# Nanobody design against a Planctopirus peptidase A2 domain-containing protein

Target, the Planctopirus peptidase A2 domain-containing protein: MKGYINDRLEPVLPVYLLGNDDRSLRVEAIIDTGCTTYLVLDHGVIQELGLSPIGTGQYLTADGSLAIGDIFQVDVVTEFGRATVEAYGGGTTTLIGMALLAGFSLRMNIFAGGEVVLEALEDI

Starting nanobody (both chains numbered sequentially): EVKLVESGGGLVQPGGSLRLSCAASGSVFLLVPTGWYRQTPGKQRDLVADIFPLGTTNYGDSVKGRFTISRDNTKNTVYLQMNSLKPEDTAVYYCYGRRPFRPPYWGQGTQVTVSS

Predicted structure:
Amino acid sequence: MKGYINDRLEPVLPVYLLGNDDRSLRVEAIIDTGCTTYLVLDHGVIQELGLSPIGTGQYLTADGSLAIGDIFQVDVVTEFGRATVEAYGGGTTTLIGMALLAGFSLRMNIFAGGEVVLEALEDI
Amino acid sequence: EVKLVESGGGLVQPGGSLRLSCAASGSVFLLVPTGWYRQTPGKQRDLVADIFPLGTTNYGDSVKGRFTISRDNTKNTVYLQMNSLKPEDTAVYYCYGRRPFRPPYWGQGTQVTVSS
């Protein structure tokens, strides 16, 4: 999988999300290596995909404070296939957590327009 | 390396109960859906139940209402409570850890036999 470093030095990975009623959306998601969940969905993405909460949960933010958010179930599509994952709702940016990328190496050239590369690891 | 260790299988009469356990080593337990498939000889593995890290559960149609999956993050363990067991529940039960875009991890399986 390939992405890029944006002008704010954020690692972008484009992904397709599938929601209710055959809704789909291409999202320029930000990889957040400090996030150990699967996905955090911004409010606009939740509405566009027609997602309903399946519960609530707590998670730690980057500053160590507890946040409470709705939990959603969503399908993520990449060149490696389709996967159903849990996601927290909230914020203004869709974030990719480390759990989504389990079993990949991540390489980044950290400058604006730099390459972001995810390669599948062997299980040996 | 990731290891999944099943326990709790055995022989039980119809209408009985069993509790399966799957203990996981390493951090994969916290990052992936964990659950159970079952297989009878000559058949494909069928989903029994899984549980996502935040607690979302899914069940196969034939076990809904009879089986309950749960997880204990302090012990890195997933449990399958099997109630009202029927002869058709006889199978090898495999614990698995699902990665979103990588092959799952599999346990070695535990035999469950339901017979008079």

All structures and effects here come from comparing computed models, not from measurement.

## CDR1 near the target's Y38

The first round makes V32->M in the binder, where valine only grazes the target's Y38. Between the starting design and the variant, neither is predicted to bind better. Methionine grazes Y38 too, so its extra length apparently finds no use.

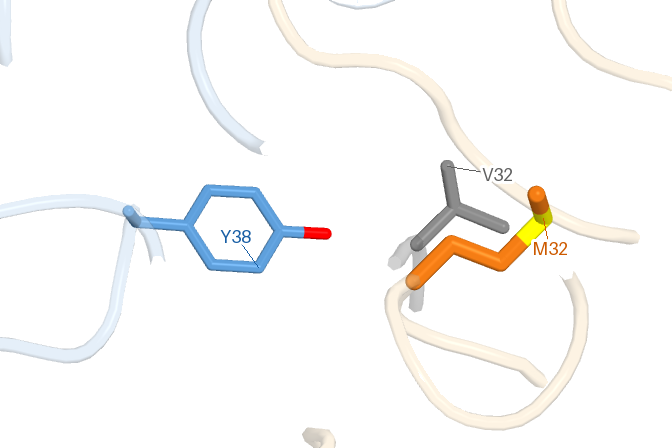
V32->M near the target's Y38, with the old side chain gray, the new one orange and target residues blue. These views use one predicted model apiece and draw its polar contacts as dashes; the text counts only contacts that most of the models share.

T34->M replaces a threonine with no stable target contact. With this change, predicted affinity is preserved. Methionine also makes no lasting contact, and the binder's P33 comes off the target's Y38 at no evident cost.

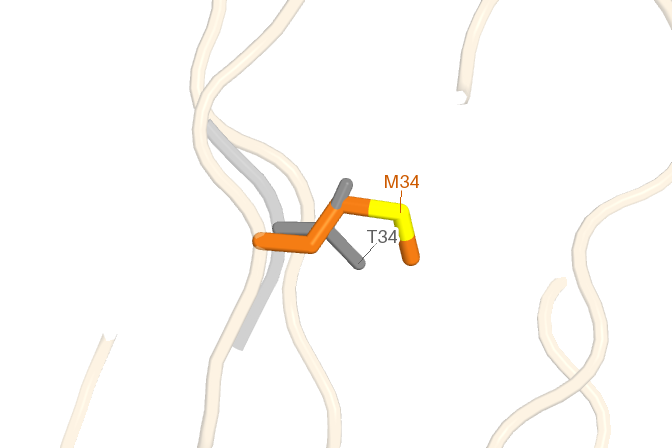
T34->M, with no target residue close enough to draw.

## CDR3 and the flank of CDR2

P100->G removes a binder proline that rests against the target's Y38 and L100. Predicted binding is essentially unchanged. Glycine only brushes the target's A83, and the binder's R99 loses its salt bridge to D123, while its F52 reaches Q73. The lost contacts may matter little in this pose.

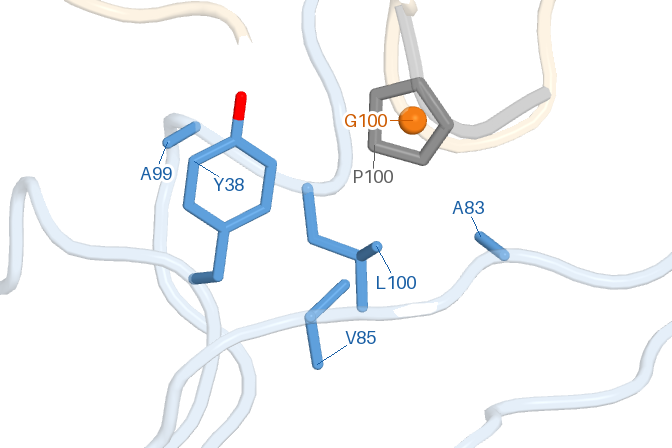
P100->G among the target's Y38, A83, V85, A99 and L100.

P103->H changes a proline in faint contact with the target's D123. The models favor neither the current lead nor the variant. Histidine finds no steady partner, which suggests a peripheral position at this stage.

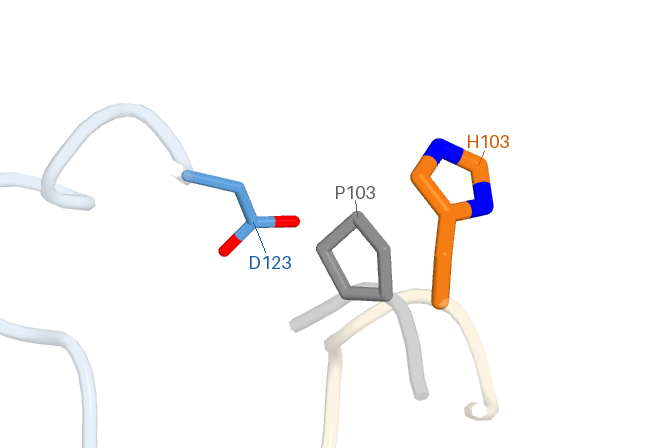
P103->H beside the target's D123.

In CDR2, N58->S shortens a side chain that skims the target's Q73. Expected affinity holds level. Serine stays clear of the target, and there was probably little to lose.

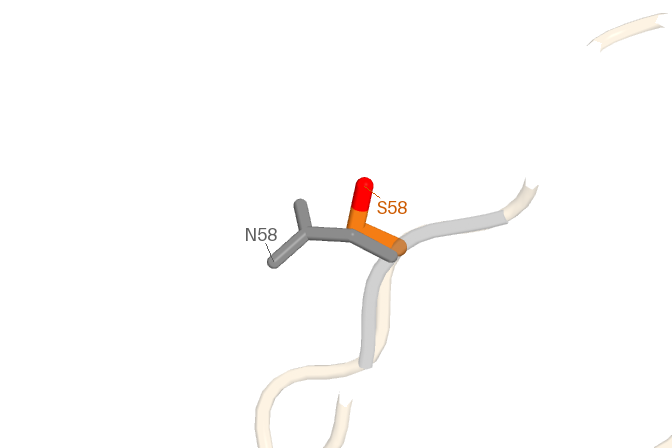
N58->S, with the old binder overlaid on the new pose and no target residue near enough to show.

## Around the target's A99 and L100

L31->E puts a charge in place of a CDR1 leucine that lies against the target's A99 and hydrogen-bonds through its backbone to Y38. Modelled binding stays about the same. Glutamate keeps neither interaction, so they seem dispensable. The starting design is still the current lead.

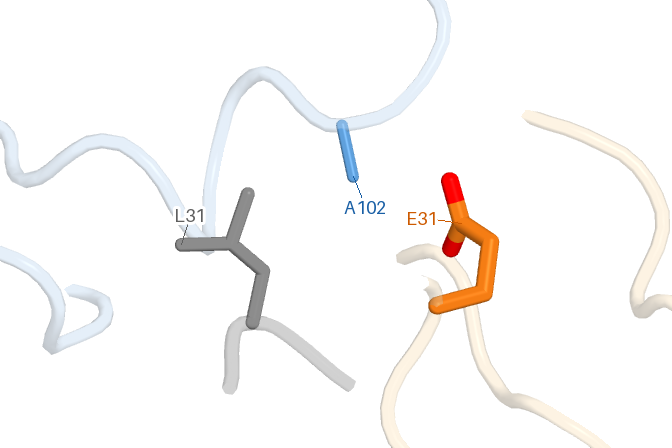
L31->E near the target's A102, with the old binder overlaid on the new pose.

R99->H replaces the CDR3 arginine that forms a salt bridge with the target's D123. Of the two designs, the variant is the better predicted binder, and it becomes the current lead. The pose shifts, and histidine nestles against the target's L100 and F104, hydrogen-bonding to the L100 backbone. The binder's T56 also gains a hydrogen bond to the target's Q73. A compact ring with polar nitrogens plausibly suits this nonpolar surface better than a long, charged chain, though the new pose may contribute too.

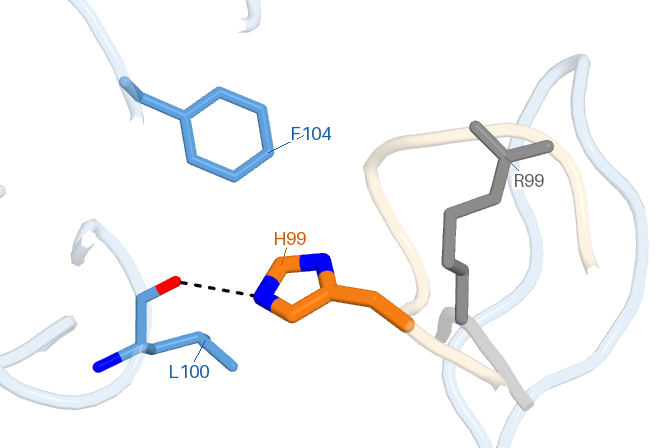
R99->H by the target's L100 and F104, with the old binder overlaid on the new pose.

Next comes P100->Y. In the current lead, this proline sits against the target's V76, A83, V85 and L100, and its backbone hydrogen-bonds to T78. With tyrosine, predicted affinity slips. The pose moves again: the ring reaches the target's Y38, but the V76 contact and T78 bond at this position go, as does the link from the binder's T56 to Q73. Tyrosine is probably too bulky for the niche proline now occupies.

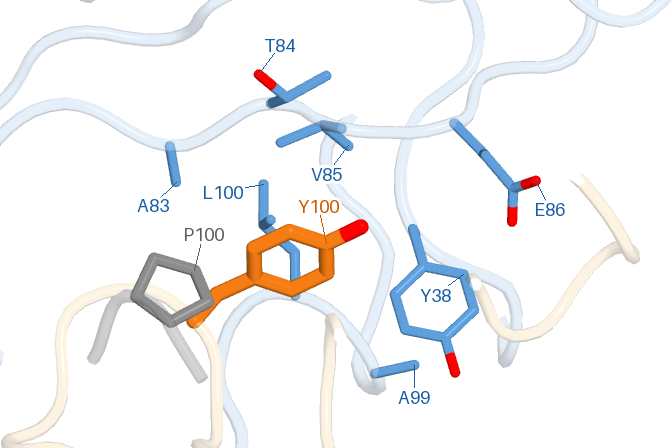
P100->Y among the target's Y38, A83, V85 and L100, with the old binder overlaid on the new pose.

F101->Y adds a hydroxyl to a binder ring surrounded by the target's M1, L13, V15, T78, L100, L101, F104 and L118. Predicted binding improves, and the change is carried forward. Tyrosine retains only M1, T78, L100 and F104, while the binder's H99 gains contact with the target's Y38 and a bond to the A99 backbone. The hydroxyl may favor a shallower seat, but the contacts do not clearly explain the gain.

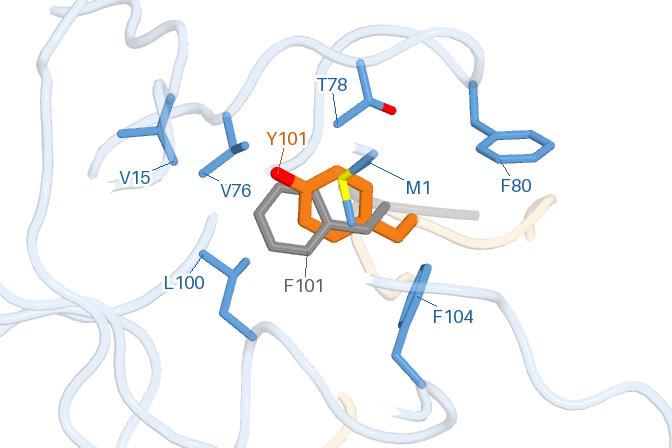
F101->Y amid the target's M1, V15, T78, L100 and F104.

## CDR1 and the target's C-terminal side

P33->A replaces a proline that now only lightly touches the target's Y38 and T84. The variant is expected to bind better than the current lead and takes its place. Alanine has no steady target contact, but the binder's S27 now hydrogen-bonds to the backbone of the target's I124, and its F29 settles against A102 and I124. The binder's H99 gives up some contacts. Removing proline's constraint may let CDR1 rearrange toward the target's tail.

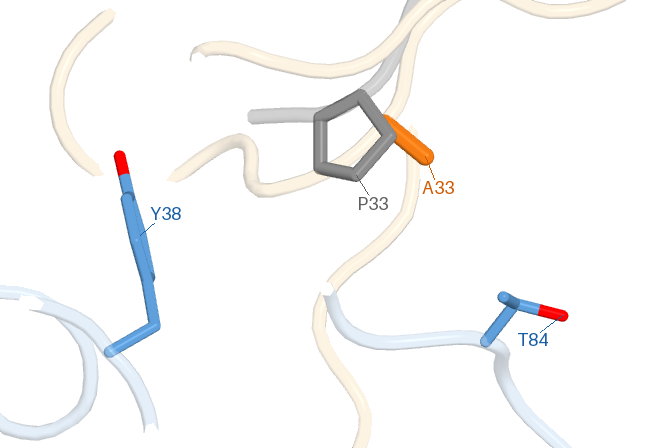
P33->A near the target's Y38 and T84.

L30->G strips away a side chain that leans on the target's I124. Computed affinity drops. Glycine merely skims the target's Y38, A99 and A102, and the binder's G55 and R102 lose hydrogen bonds to E86 and L121, respectively. Leucine likely supplies both nonpolar contact and some loop stability.

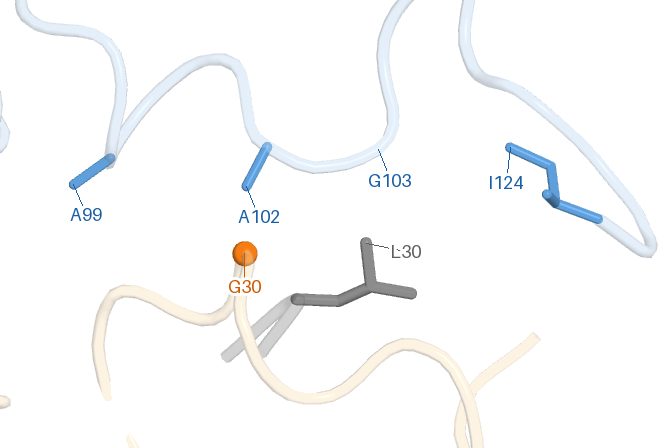
L30->G near the target's A99, A102, G103 and I124.

## The target's E86 strand and F104 patch

F52->G deletes a CDR2 ring that lies across the target's T84 and E86. Predicted binding is reduced. Glycine hardly reaches E86, and the binder's N58 loses a hydrogen bond it has by now formed with the target's Q73. The ring probably covers the strand and supports its own neighbors.

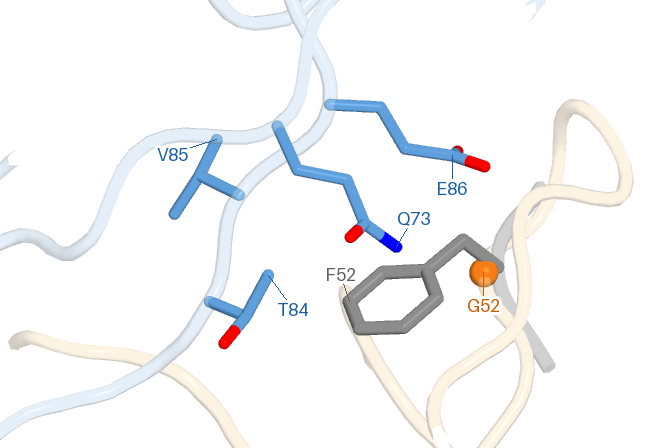
F52->G beside the target's Q73, T84, V85 and E86.

R102->I swaps out a CDR3 arginine that hydrogen-bonds to the backbone of the target's G103 and L121. Neither design comes out ahead in the predictions, so arginine stays. Isoleucine rests on the target's F104, and the binder's F29 and L30 gain contacts nearby. Nonpolar packing seems to compensate for the lost bonds.

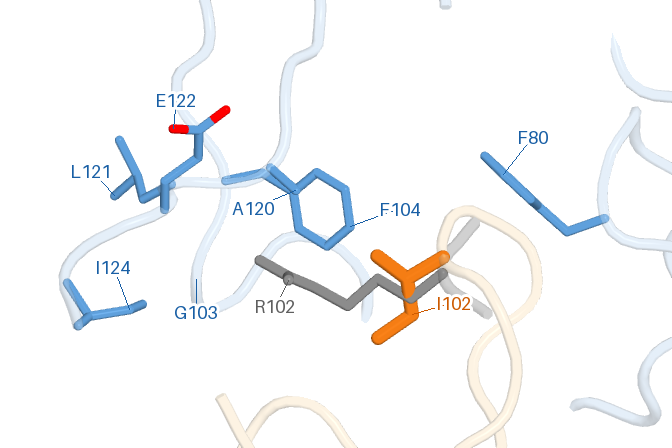
R102->I near the target's G103, F104, A120 and L121.

T56->V trades a hydroxyl for a methyl. This threonine touches the target's I54 and E86, hydrogen-bonds to Q73 and E86, and also bonds to E86 through its backbone. With valine, modelled affinity falls sharply. Valine still fits against all those target residues, but the hydrogen bonds vanish, along with the one from the binder's G55 to E86. Since the shapes are so alike, the hydroxyl is the likely key, satisfying polar groups that a methyl only covers.

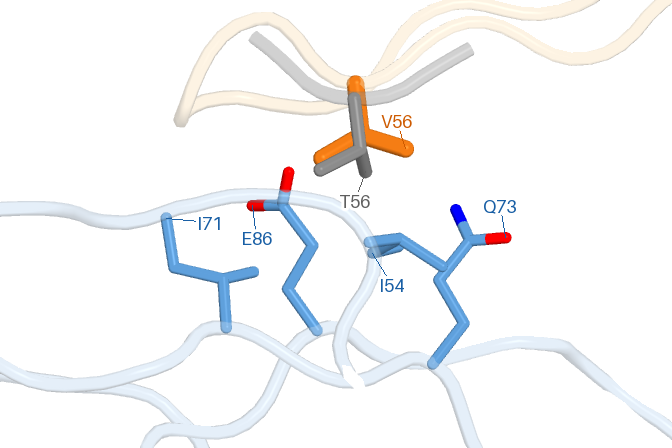
T56->V among the target's I54, I71, Q73 and E86.

L54->P replaces a leucine that fits against the target's I71, E86 and Y88 and makes a backbone hydrogen bond to E86. Predicted binding is much weaker. Proline keeps only a faint touch on E86, and the binder's G55 loses its bond there too. Proline lacks both leucine's reach and a backbone NH, so it probably disrupts the turn that grips this glutamate.

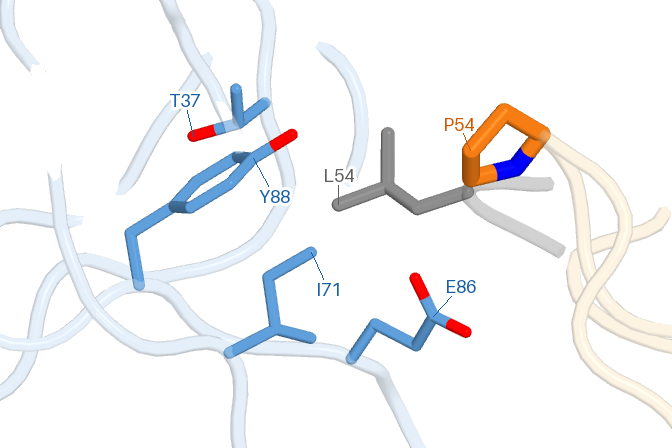
L54->P near the target's T37, I71, E86 and Y88.

## CDR3 against the target's V76 and V85

P100->D introduces a carboxylate where proline contacts the target's V76, V85 and L100 and bonds through its backbone to T78. Of the two, the current lead is by far the better predicted binder. Aspartate makes only glancing contacts, and the binder's R98 and S27 lose their bonds to the target's F80 and I124 backbones. A charge likely sits poorly in this nonpolar niche. Glycine was tolerated here, but before R99->H shifted the pose.

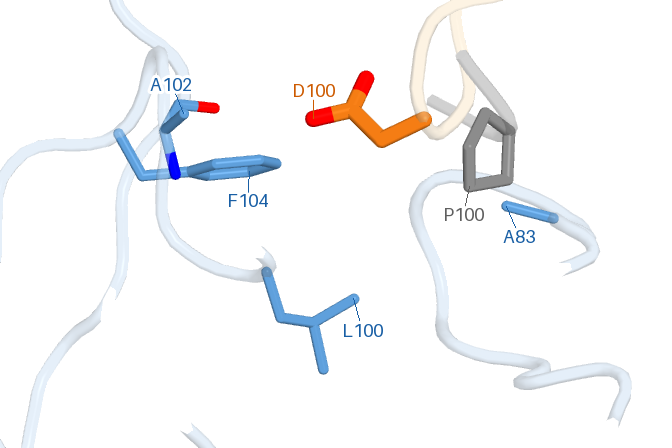
P100->D near the target's A83, L100, A102 and F104, with the old binder overlaid on the new pose.

## What this target wants

The best design combines R99->H, F101->Y and P33->A, and is predicted to bind far better than the start, with a confidently modelled interface.

Final nanobody: EVKLVESGGGLVQPGGSLRLSCAASGSVFLLVATGWYRQTPGKQRDLVADIFPLGTTNYGDSVKGRFTISRDNTKNTVYLQMNSLKPEDTAVYYCYGRHPYRPPYWGQGTQVTVSS

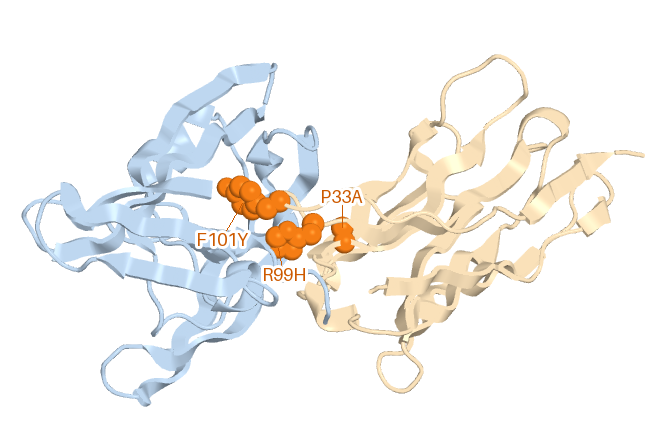
The final complex, with the target pale blue, the binder pale orange and the changed side chains as orange spheres.

The predictions favor a CDR2 that surrounds the target's E86: an aromatic ring at binder position 52, leucine at 54 reaching the target's I71 and Y88, backbone hydrogen bonds from 54 through 56, and threonine at 56 serving both Q73 and E86.

In CDR3, they favor compact histidine at 99, proline at 100 and tyrosine at 101, set against the target's largely nonpolar surface around V76, V85, L100 and F104. Position 102 accepts arginine or isoleucine. In CDR1, alanine is preferred over proline at 33, and leucine at 30 joins F29 against the target's I124.

The models argue against glycine at binder position 30 or 52, proline at 54, losing the hydroxyl at 56, and a bulky or acidic side chain at 100 in the final pose.